The starting design was an antibody Fv modelled against a bacterial glutaredoxin, a small redox protein.

Target: MINNNSAIIVYSTSWCGPCASAKRLLKEKGFSFDEVDIEENGMTREDLYEKTGGRTVPQIVVDGKTIGGYNNLLELESDGMLIV

Starting Fv: VH: DVQLQESGPSLVKPSQTLSLTCSVTGDSISRGEWSWIRKFPGNRLEYMGYVDSFGLIFYNPSLKSRISITRDTSKNQYYLDLNSVTTEDTATYYCANEYKGYWGQGTLVTVSA VL: DIVLTQSPATLSVTPGNSVSLSCRASQSIFKDLHWYQQKSHESPRLLIKYATELESGIPSRFRGRGRGTRFRLSINSVETEDFGMYFCQQSLTEPLTFGGGTKLEIK

Residues are numbered sequentially along each chain, not by an antibody scheme. The heavy chain sat around target Trp15, Glu39 and Arg45, while the light chain lay across a helical patch including target Ser21, Arg24, Glu28 and Tyr70. Every structure and every gain, loss or tie below was computed, not measured. Each round was compared with the template, meaning the best design so far.

## Round 1

The changes were heavy-chain E33M and light-chain F30Y. Glu33 had rested against target Trp15, and Phe30 against target Leu25, Glu28 and Leu74. The predicted grip loosened. The variant could not be placed reliably, so neither change could be singled out.

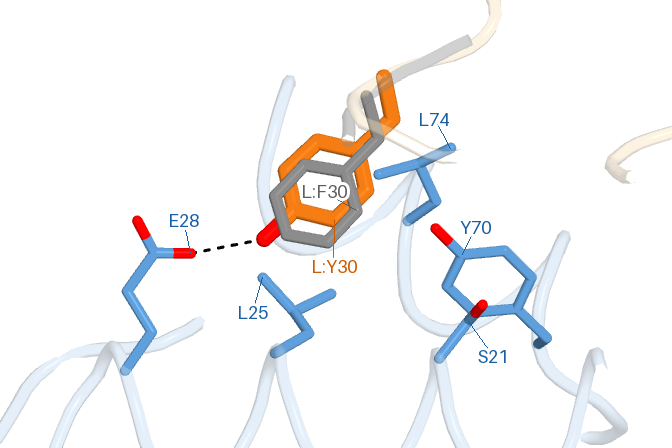
Light-chain F30Y near target Leu25, Glu28 and Leu74, with the old side chain gray, the new one orange and target residues blue. Dashes in these pictures mark polar contacts in a single prediction; some don't hold up in repeat predictions, and the text doesn't count them.

## Round 2

Heavy-chain E33L replaced the same Trp15 contact, while light-chain K31E replaced a lysine that grazed target Glu28. Of template and variant, the template was predicted to bind far better. No dependable pose emerged, though a new acid beside Glu28 may have been repelled.

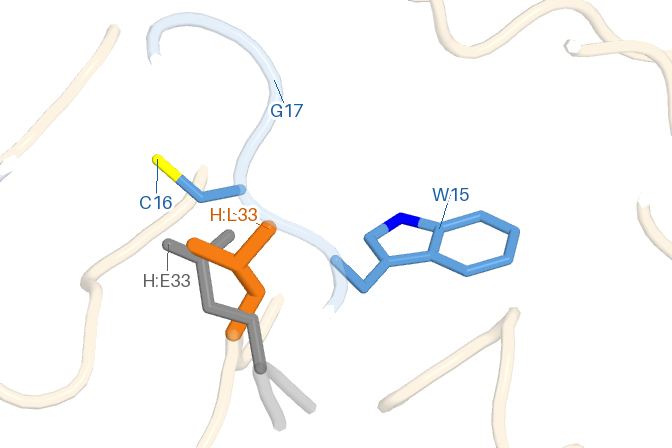
Heavy-chain E33L beside target Trp15, Cys16 and Gly17.

## Round 3

Heavy-chain I29V and L56D came together. Ile29 had no lasting target contact, and Leu56 lay against target Arg45. The variant was predicted to grip more tightly and became the template. Val29 stayed off the target, whereas Asp56 formed a salt bridge with Arg45. That charge pairing was the likelier cause, although it was not tested alone.

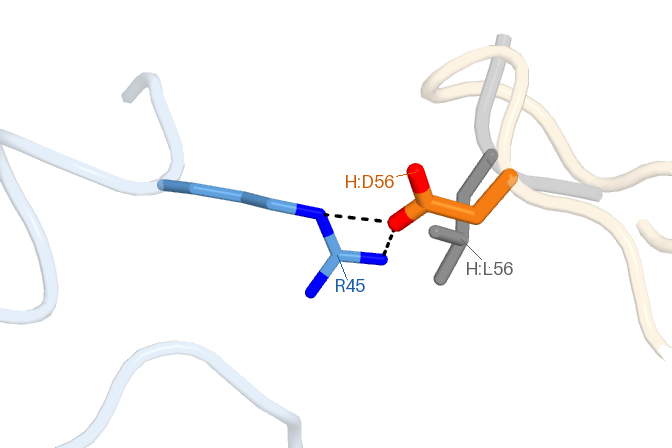
Heavy-chain L56D beside target Arg45.

## Round 4

Heavy-chain Y99S replaced a tyrosine resting on target Gly17. This was expected to strengthen the complex, and it was carried forward. Ser99 settled against target Trp15. Heavy-chain Ser53 left that ring and, along with the heavy-chain Gly32 backbone, hydrogen-bonded to target Glu39, while heavy-chain Phe54 reached target Thr13. Removing the bulky ring probably let the loops seat better.

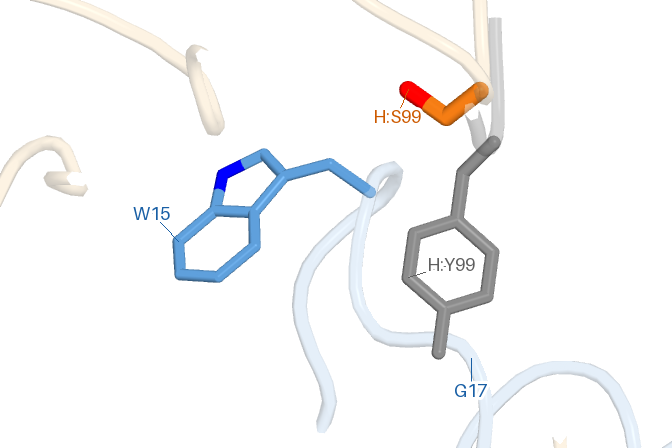
Heavy-chain Y99S near target Trp15 and Gly17.

## Round 5

Heavy-chain D52Y and S99G altered two residues touching target Trp15, with Asp52 also salt-bridged to target Arg45. Predicted binding was greatly reduced, and no convincing pose remained. Tyrosine could not supply the negative charge, and glycine may have loosened its loop, but their effects were inseparable.

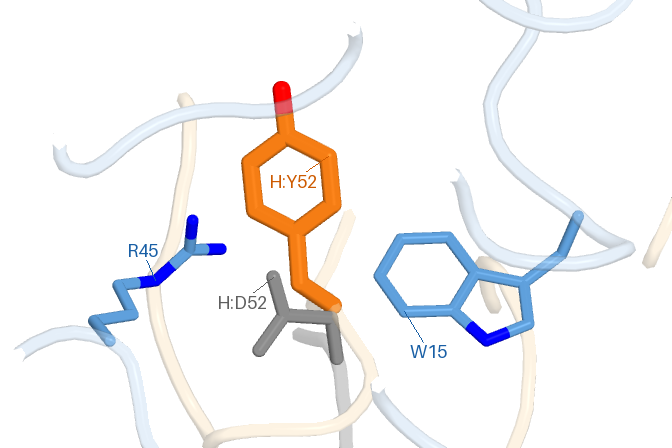
Heavy-chain D52Y laid onto the earlier design's pose, with target Trp15 and Arg45.

## Round 6

Heavy-chain E33M and E98M exchanged two acids for methionines. Glu33 had touched target Trp15, while Glu98 had no steady contact. Computed binding went down sharply. The pose was too uncertain for contacts to explain why.

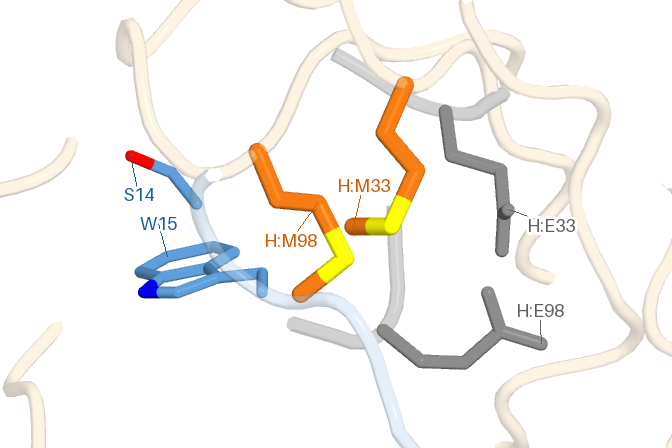
Heavy-chain E33M and E98M near target Ser14 and Trp15.

## Round 7

Heavy-chain S53Y replaced a hydrogen bond partner of target Glu39, and light-chain L92V shortened a residue lying on target Tyr70. The modelled grip loosened greatly. Tyr53 met target Ile38 and Glu39 and bonded to the target Met43 backbone, but Val92 only brushed Tyr70. Heavy-chain Glu33 and Asp52 lost Trp15, and heavy-chain Gly32 lost Glu39, suggesting that the larger ring had displaced its neighbours.

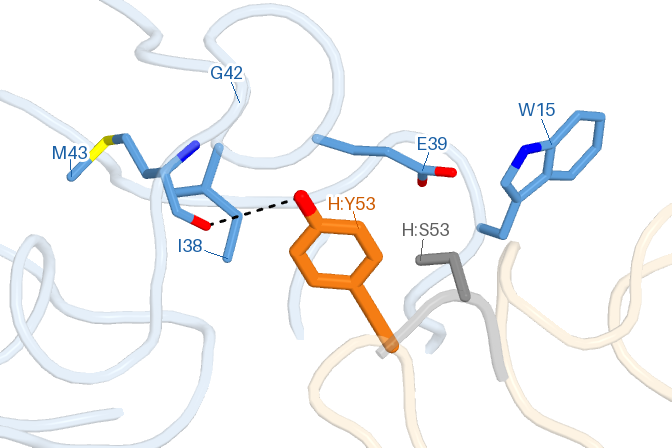
Heavy-chain S53Y among target Trp15, Ile38, Glu39 and Met43.

## Round 8

Heavy-chain S53M changed the serine bonded to target Glu39, and light-chain E53W changed the glutamate salt-bridged to target Arg24. The template was by far the better predicted binder. The variant found no trustworthy pose, plausibly because two polar partners had given way to bulky hydrophobic ones.

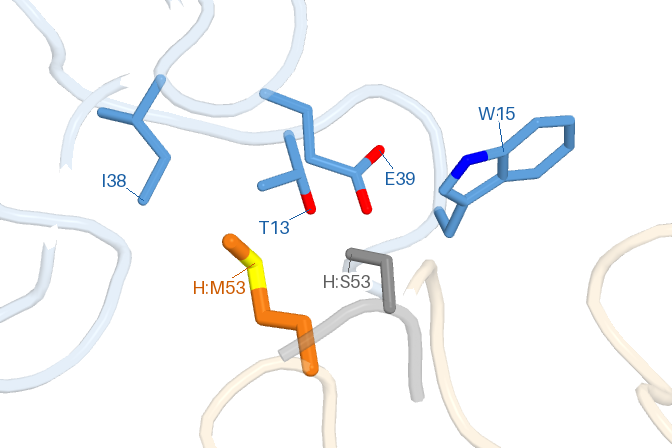
Heavy-chain S53M near target Trp15, Ile38 and Glu39.

## Round 9

Heavy-chain F54H and light-chain F30P replaced two phenylalanines. Phe54 had contacted target Thr13, Trp15, Ile38 and Arg45, and Phe30 target Leu25, Glu28 and Leu74. The variant was predicted to hold far more loosely and had no clear placement. Both changes shrank nonpolar surface, and proline may also have distorted its loop.

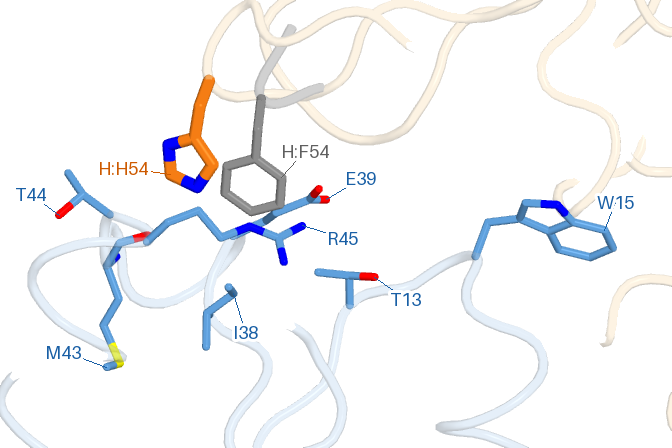
Heavy-chain F54H among target Thr13, Trp15, Ile38 and Arg45.

## Round 10

Heavy-chain E33L and S99E changed two residues flanking target Trp15. The complex was expected to stay about as strong, so the template was retained. Both new side chains touched Trp15, and heavy-chain Ser53 gained a hydrogen bond to it, perhaps offsetting lost contacts with target Glu39 and Thr13. Glu33 was thus replaceable here, possibly because Glu99 supplied an acid nearby.

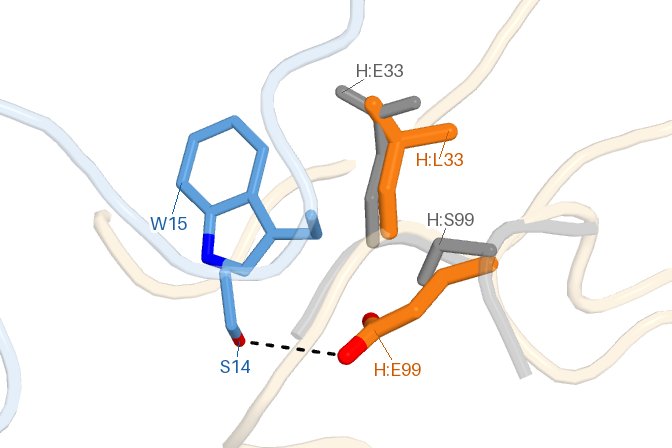
Heavy-chain S99E and E33L near target Ser14 and Trp15.

## Round 11

Light-chain D32S replaced an aspartate that hydrogen-bonded to target Ser21 and Tyr70 and leaned on the latter's ring. Predicted binding was greatly reduced, with no reliable pose. Since the change came alone, it implicated this position directly. Serine probably lacked the reach and the carboxylate needed to link both hydroxyls.

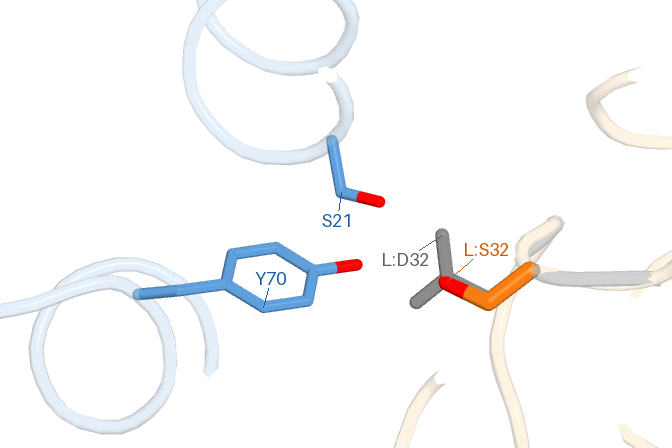
Light-chain D32S laid onto the earlier design's pose, with target Ser21 and Tyr70.

## Round 12

The changes were heavy-chain G32R and D52E. Gly32 had bonded to target Glu39 through its backbone, and Asp52 had engaged target Trp15 and Arg45. Computed binding fell steeply, leaving the pose unresolved. Glutamate preserved the charge, so its extra length, the arginine's bulk or both may have crowded the site.

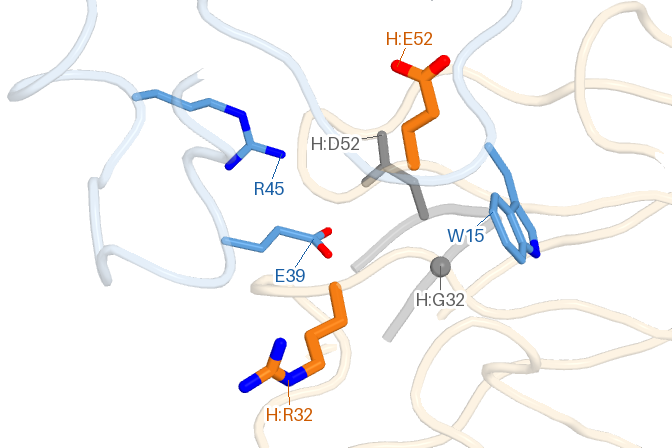
Heavy-chain D52E and G32R near target Trp15, Glu39 and Arg45.

## Round 13

Heavy-chain G55D was paired with light-chain F30Y. Gly55 had no steady contact, and Phe30 lay on target Leu25, Glu28 and Leu74. The predicted grip tightened, and both changes entered the template. Tyr30 kept the two leucines and added a hydrogen bond to Glu28, which suited a patch mixing hydrophobic and acidic groups. Asp55 made no lasting contact, though heavy-chain Phe54 gained target Glu39, so credit could not be divided. Round 1's loss now looked more likely due to heavy-chain E33M, although the templates differed.

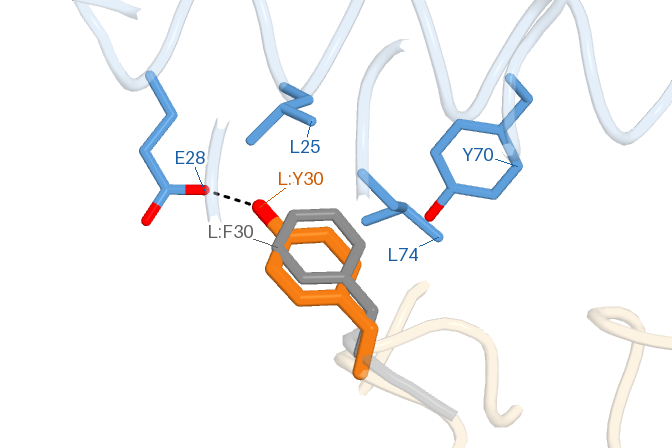
Light-chain F30Y among target Leu25, Glu28, Tyr70 and Leu74.

## Round 14

Heavy-chain F54L replaced the ring contacting target Thr13, Trp15, Ile38, Glu39 and Arg45. Of the two designs, the template was the better predicted binder. Leu54 merely skimmed target Ile38, Met43 and Arg45, suggesting that this site needed a broad, flat ring as well as hydrophobicity.

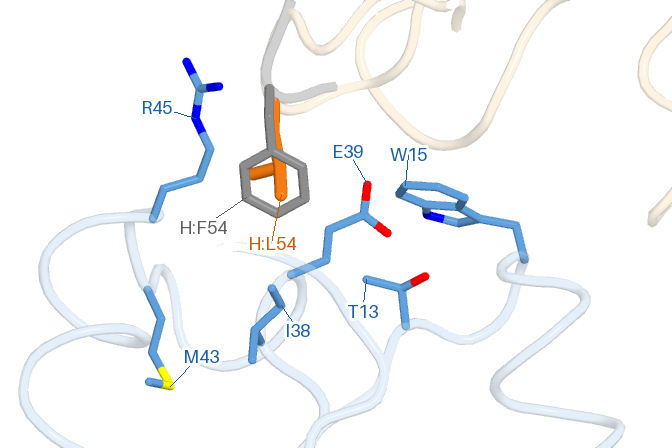
Heavy-chain F54L among target Trp15, Ile38, Met43 and Arg45.

## Round 15

Light-chain Y30S and D32E were combined. Tyr30 had engaged target Leu25, Glu28 and Leu74, and Asp32 target Ser21 and Tyr70. The variant was expected to grip much more loosely. Glu32 kept both hydrogen bonds, but Ser30 only grazed Tyr70, and heavy-chain Phe54 and Ser99 lost contacts too. The missing ring was the likelier cause.

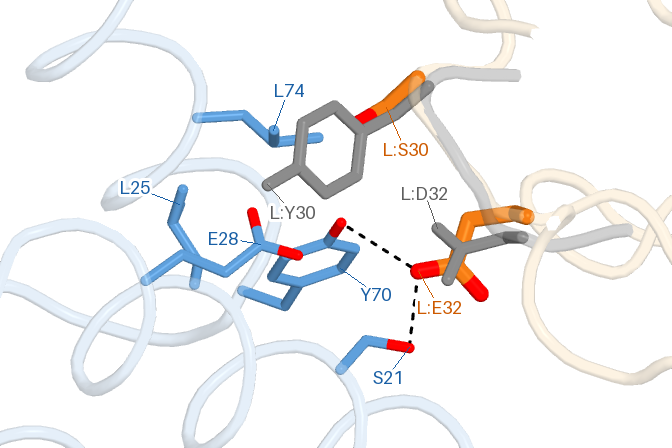
Light-chain D32E and Y30S near target Ser21, Leu25, Glu28, Tyr70 and Leu74.

## Round 16

Heavy-chain G32M changed the glycine bonded to target Glu39, and light-chain Y50A removed a ring lying on target Ser21 and Arg24. The pair was predicted to weaken the complex. Met32 kept the backbone bond and reached target Trp15, while light-chain Lys49 no longer sat near the like-charged Arg24. Ala50 touched only Arg24, and the lost ring surface may have outweighed those apparent gains.

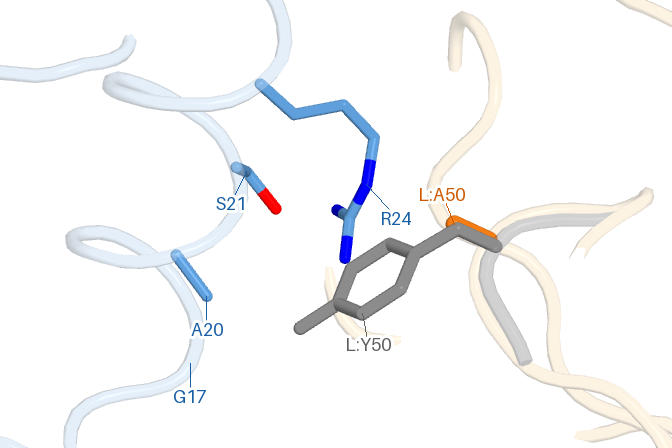
Light-chain Y50A near target Ala20, Ser21 and Arg24.

## Round 17

Heavy-chain D52W replaced the aspartate contacting target Trp15 and Arg45, and light-chain D32E lengthened the one bonded to target Ser21 and Tyr70. Modelled binding was sharply reduced, without a credible pose. Because Glu32 had kept its bonds in round 15, the large, uncharged Trp52 was the stronger suspect.

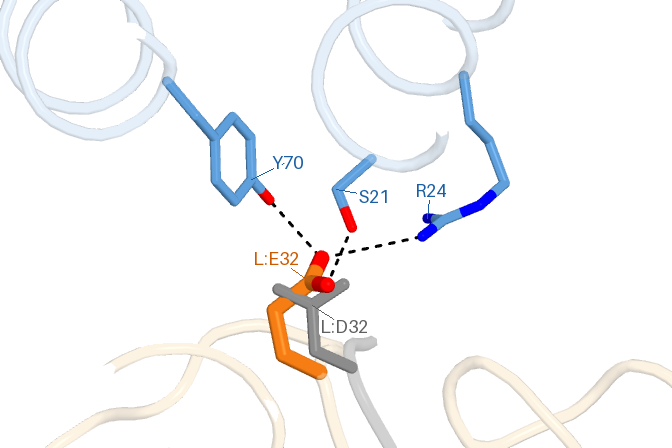
Light-chain D32E near target Ser21, Arg24 and Tyr70.

## Round 18

Heavy-chain D52W was combined with light-chain Y50W. Asp52 had engaged target Trp15 and Arg45, and Tyr50 target Ser21 and Arg24. Predicted binding dropped heavily, and the variant could not be positioned reliably. Losing the Arg45 salt bridge was a plausible cause, leaving Trp50's own effect unknown.

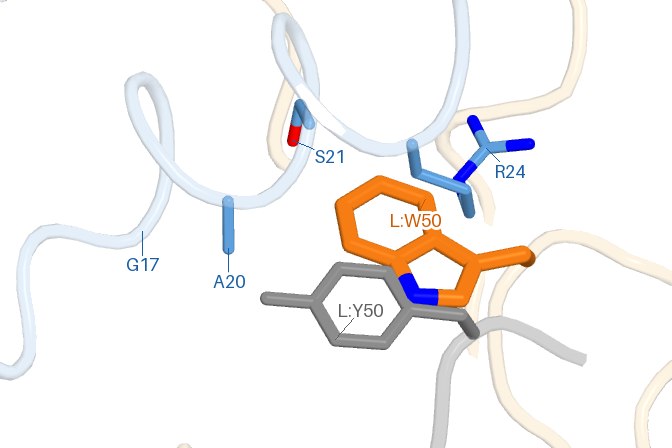
Light-chain Y50W near target Ala20, Ser21 and Arg24.

## The resulting design

The best design came from round 13 and carried heavy-chain I29V, G55D, L56D and Y99S with light-chain F30Y. It was predicted to bind far better than the start, with moderate confidence in its interface.

Final Fv: VH: DVQLQESGPSLVKPSQTLSLTCSVTGDSVSRGEWSWIRKFPGNRLEYMGYVDSFDDIFYNPSLKSRISITRDTSKNQYYLDLNSVTTEDTATYYCANESKGYWGQGTLVTVSA VL: DIVLTQSPATLSVTPGNSVSLSCRASQSIYKDLHWYQQKSHESPRLLIKYATELESGIPSRFRGRGRGTRFRLSINSVETEDFGMYFCQQSLTEPLTFGGGTKLEIK

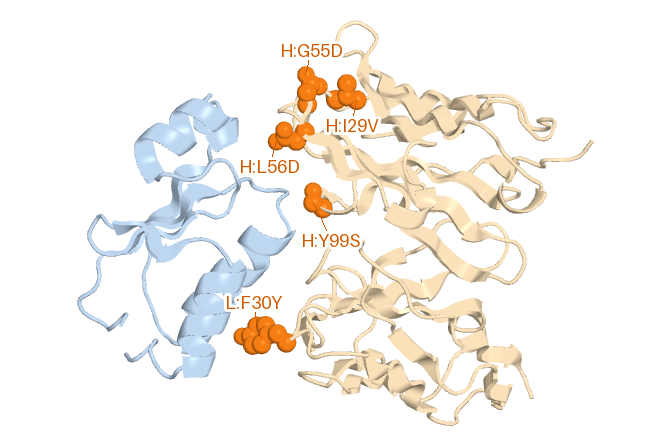
The whole final complex, with the target pale blue, the binder pale orange and side chains differing from the start as orange spheres.

On the heavy chain, the predictions favored aspartates at 52 and 56 facing target Arg45, and phenylalanine at 54 spanning target Trp15 and its neighbours. Serine beat tyrosine at 99, while Ser53, the Gly32 backbone and Arg31 held target Glu39. On the light chain, they favored tyrosine at 30 for target Leu25, Leu74 and Glu28, and an acid at 32 for target Ser21 and Tyr70. Light-chain Tyr50 and Glu53 covered target Arg24, Arg67 paired with Glu28, and Leu92 lay on Tyr70.

The clearest things to avoid, as computed, were trading heavy-chain Phe54 for leucine or light-chain Asp32 for serine, each tested alone. Enlarging heavy-chain 52 or 53 and removing the rings at light-chain 30 or 50 also accompanied predicted losses, though always alongside another change.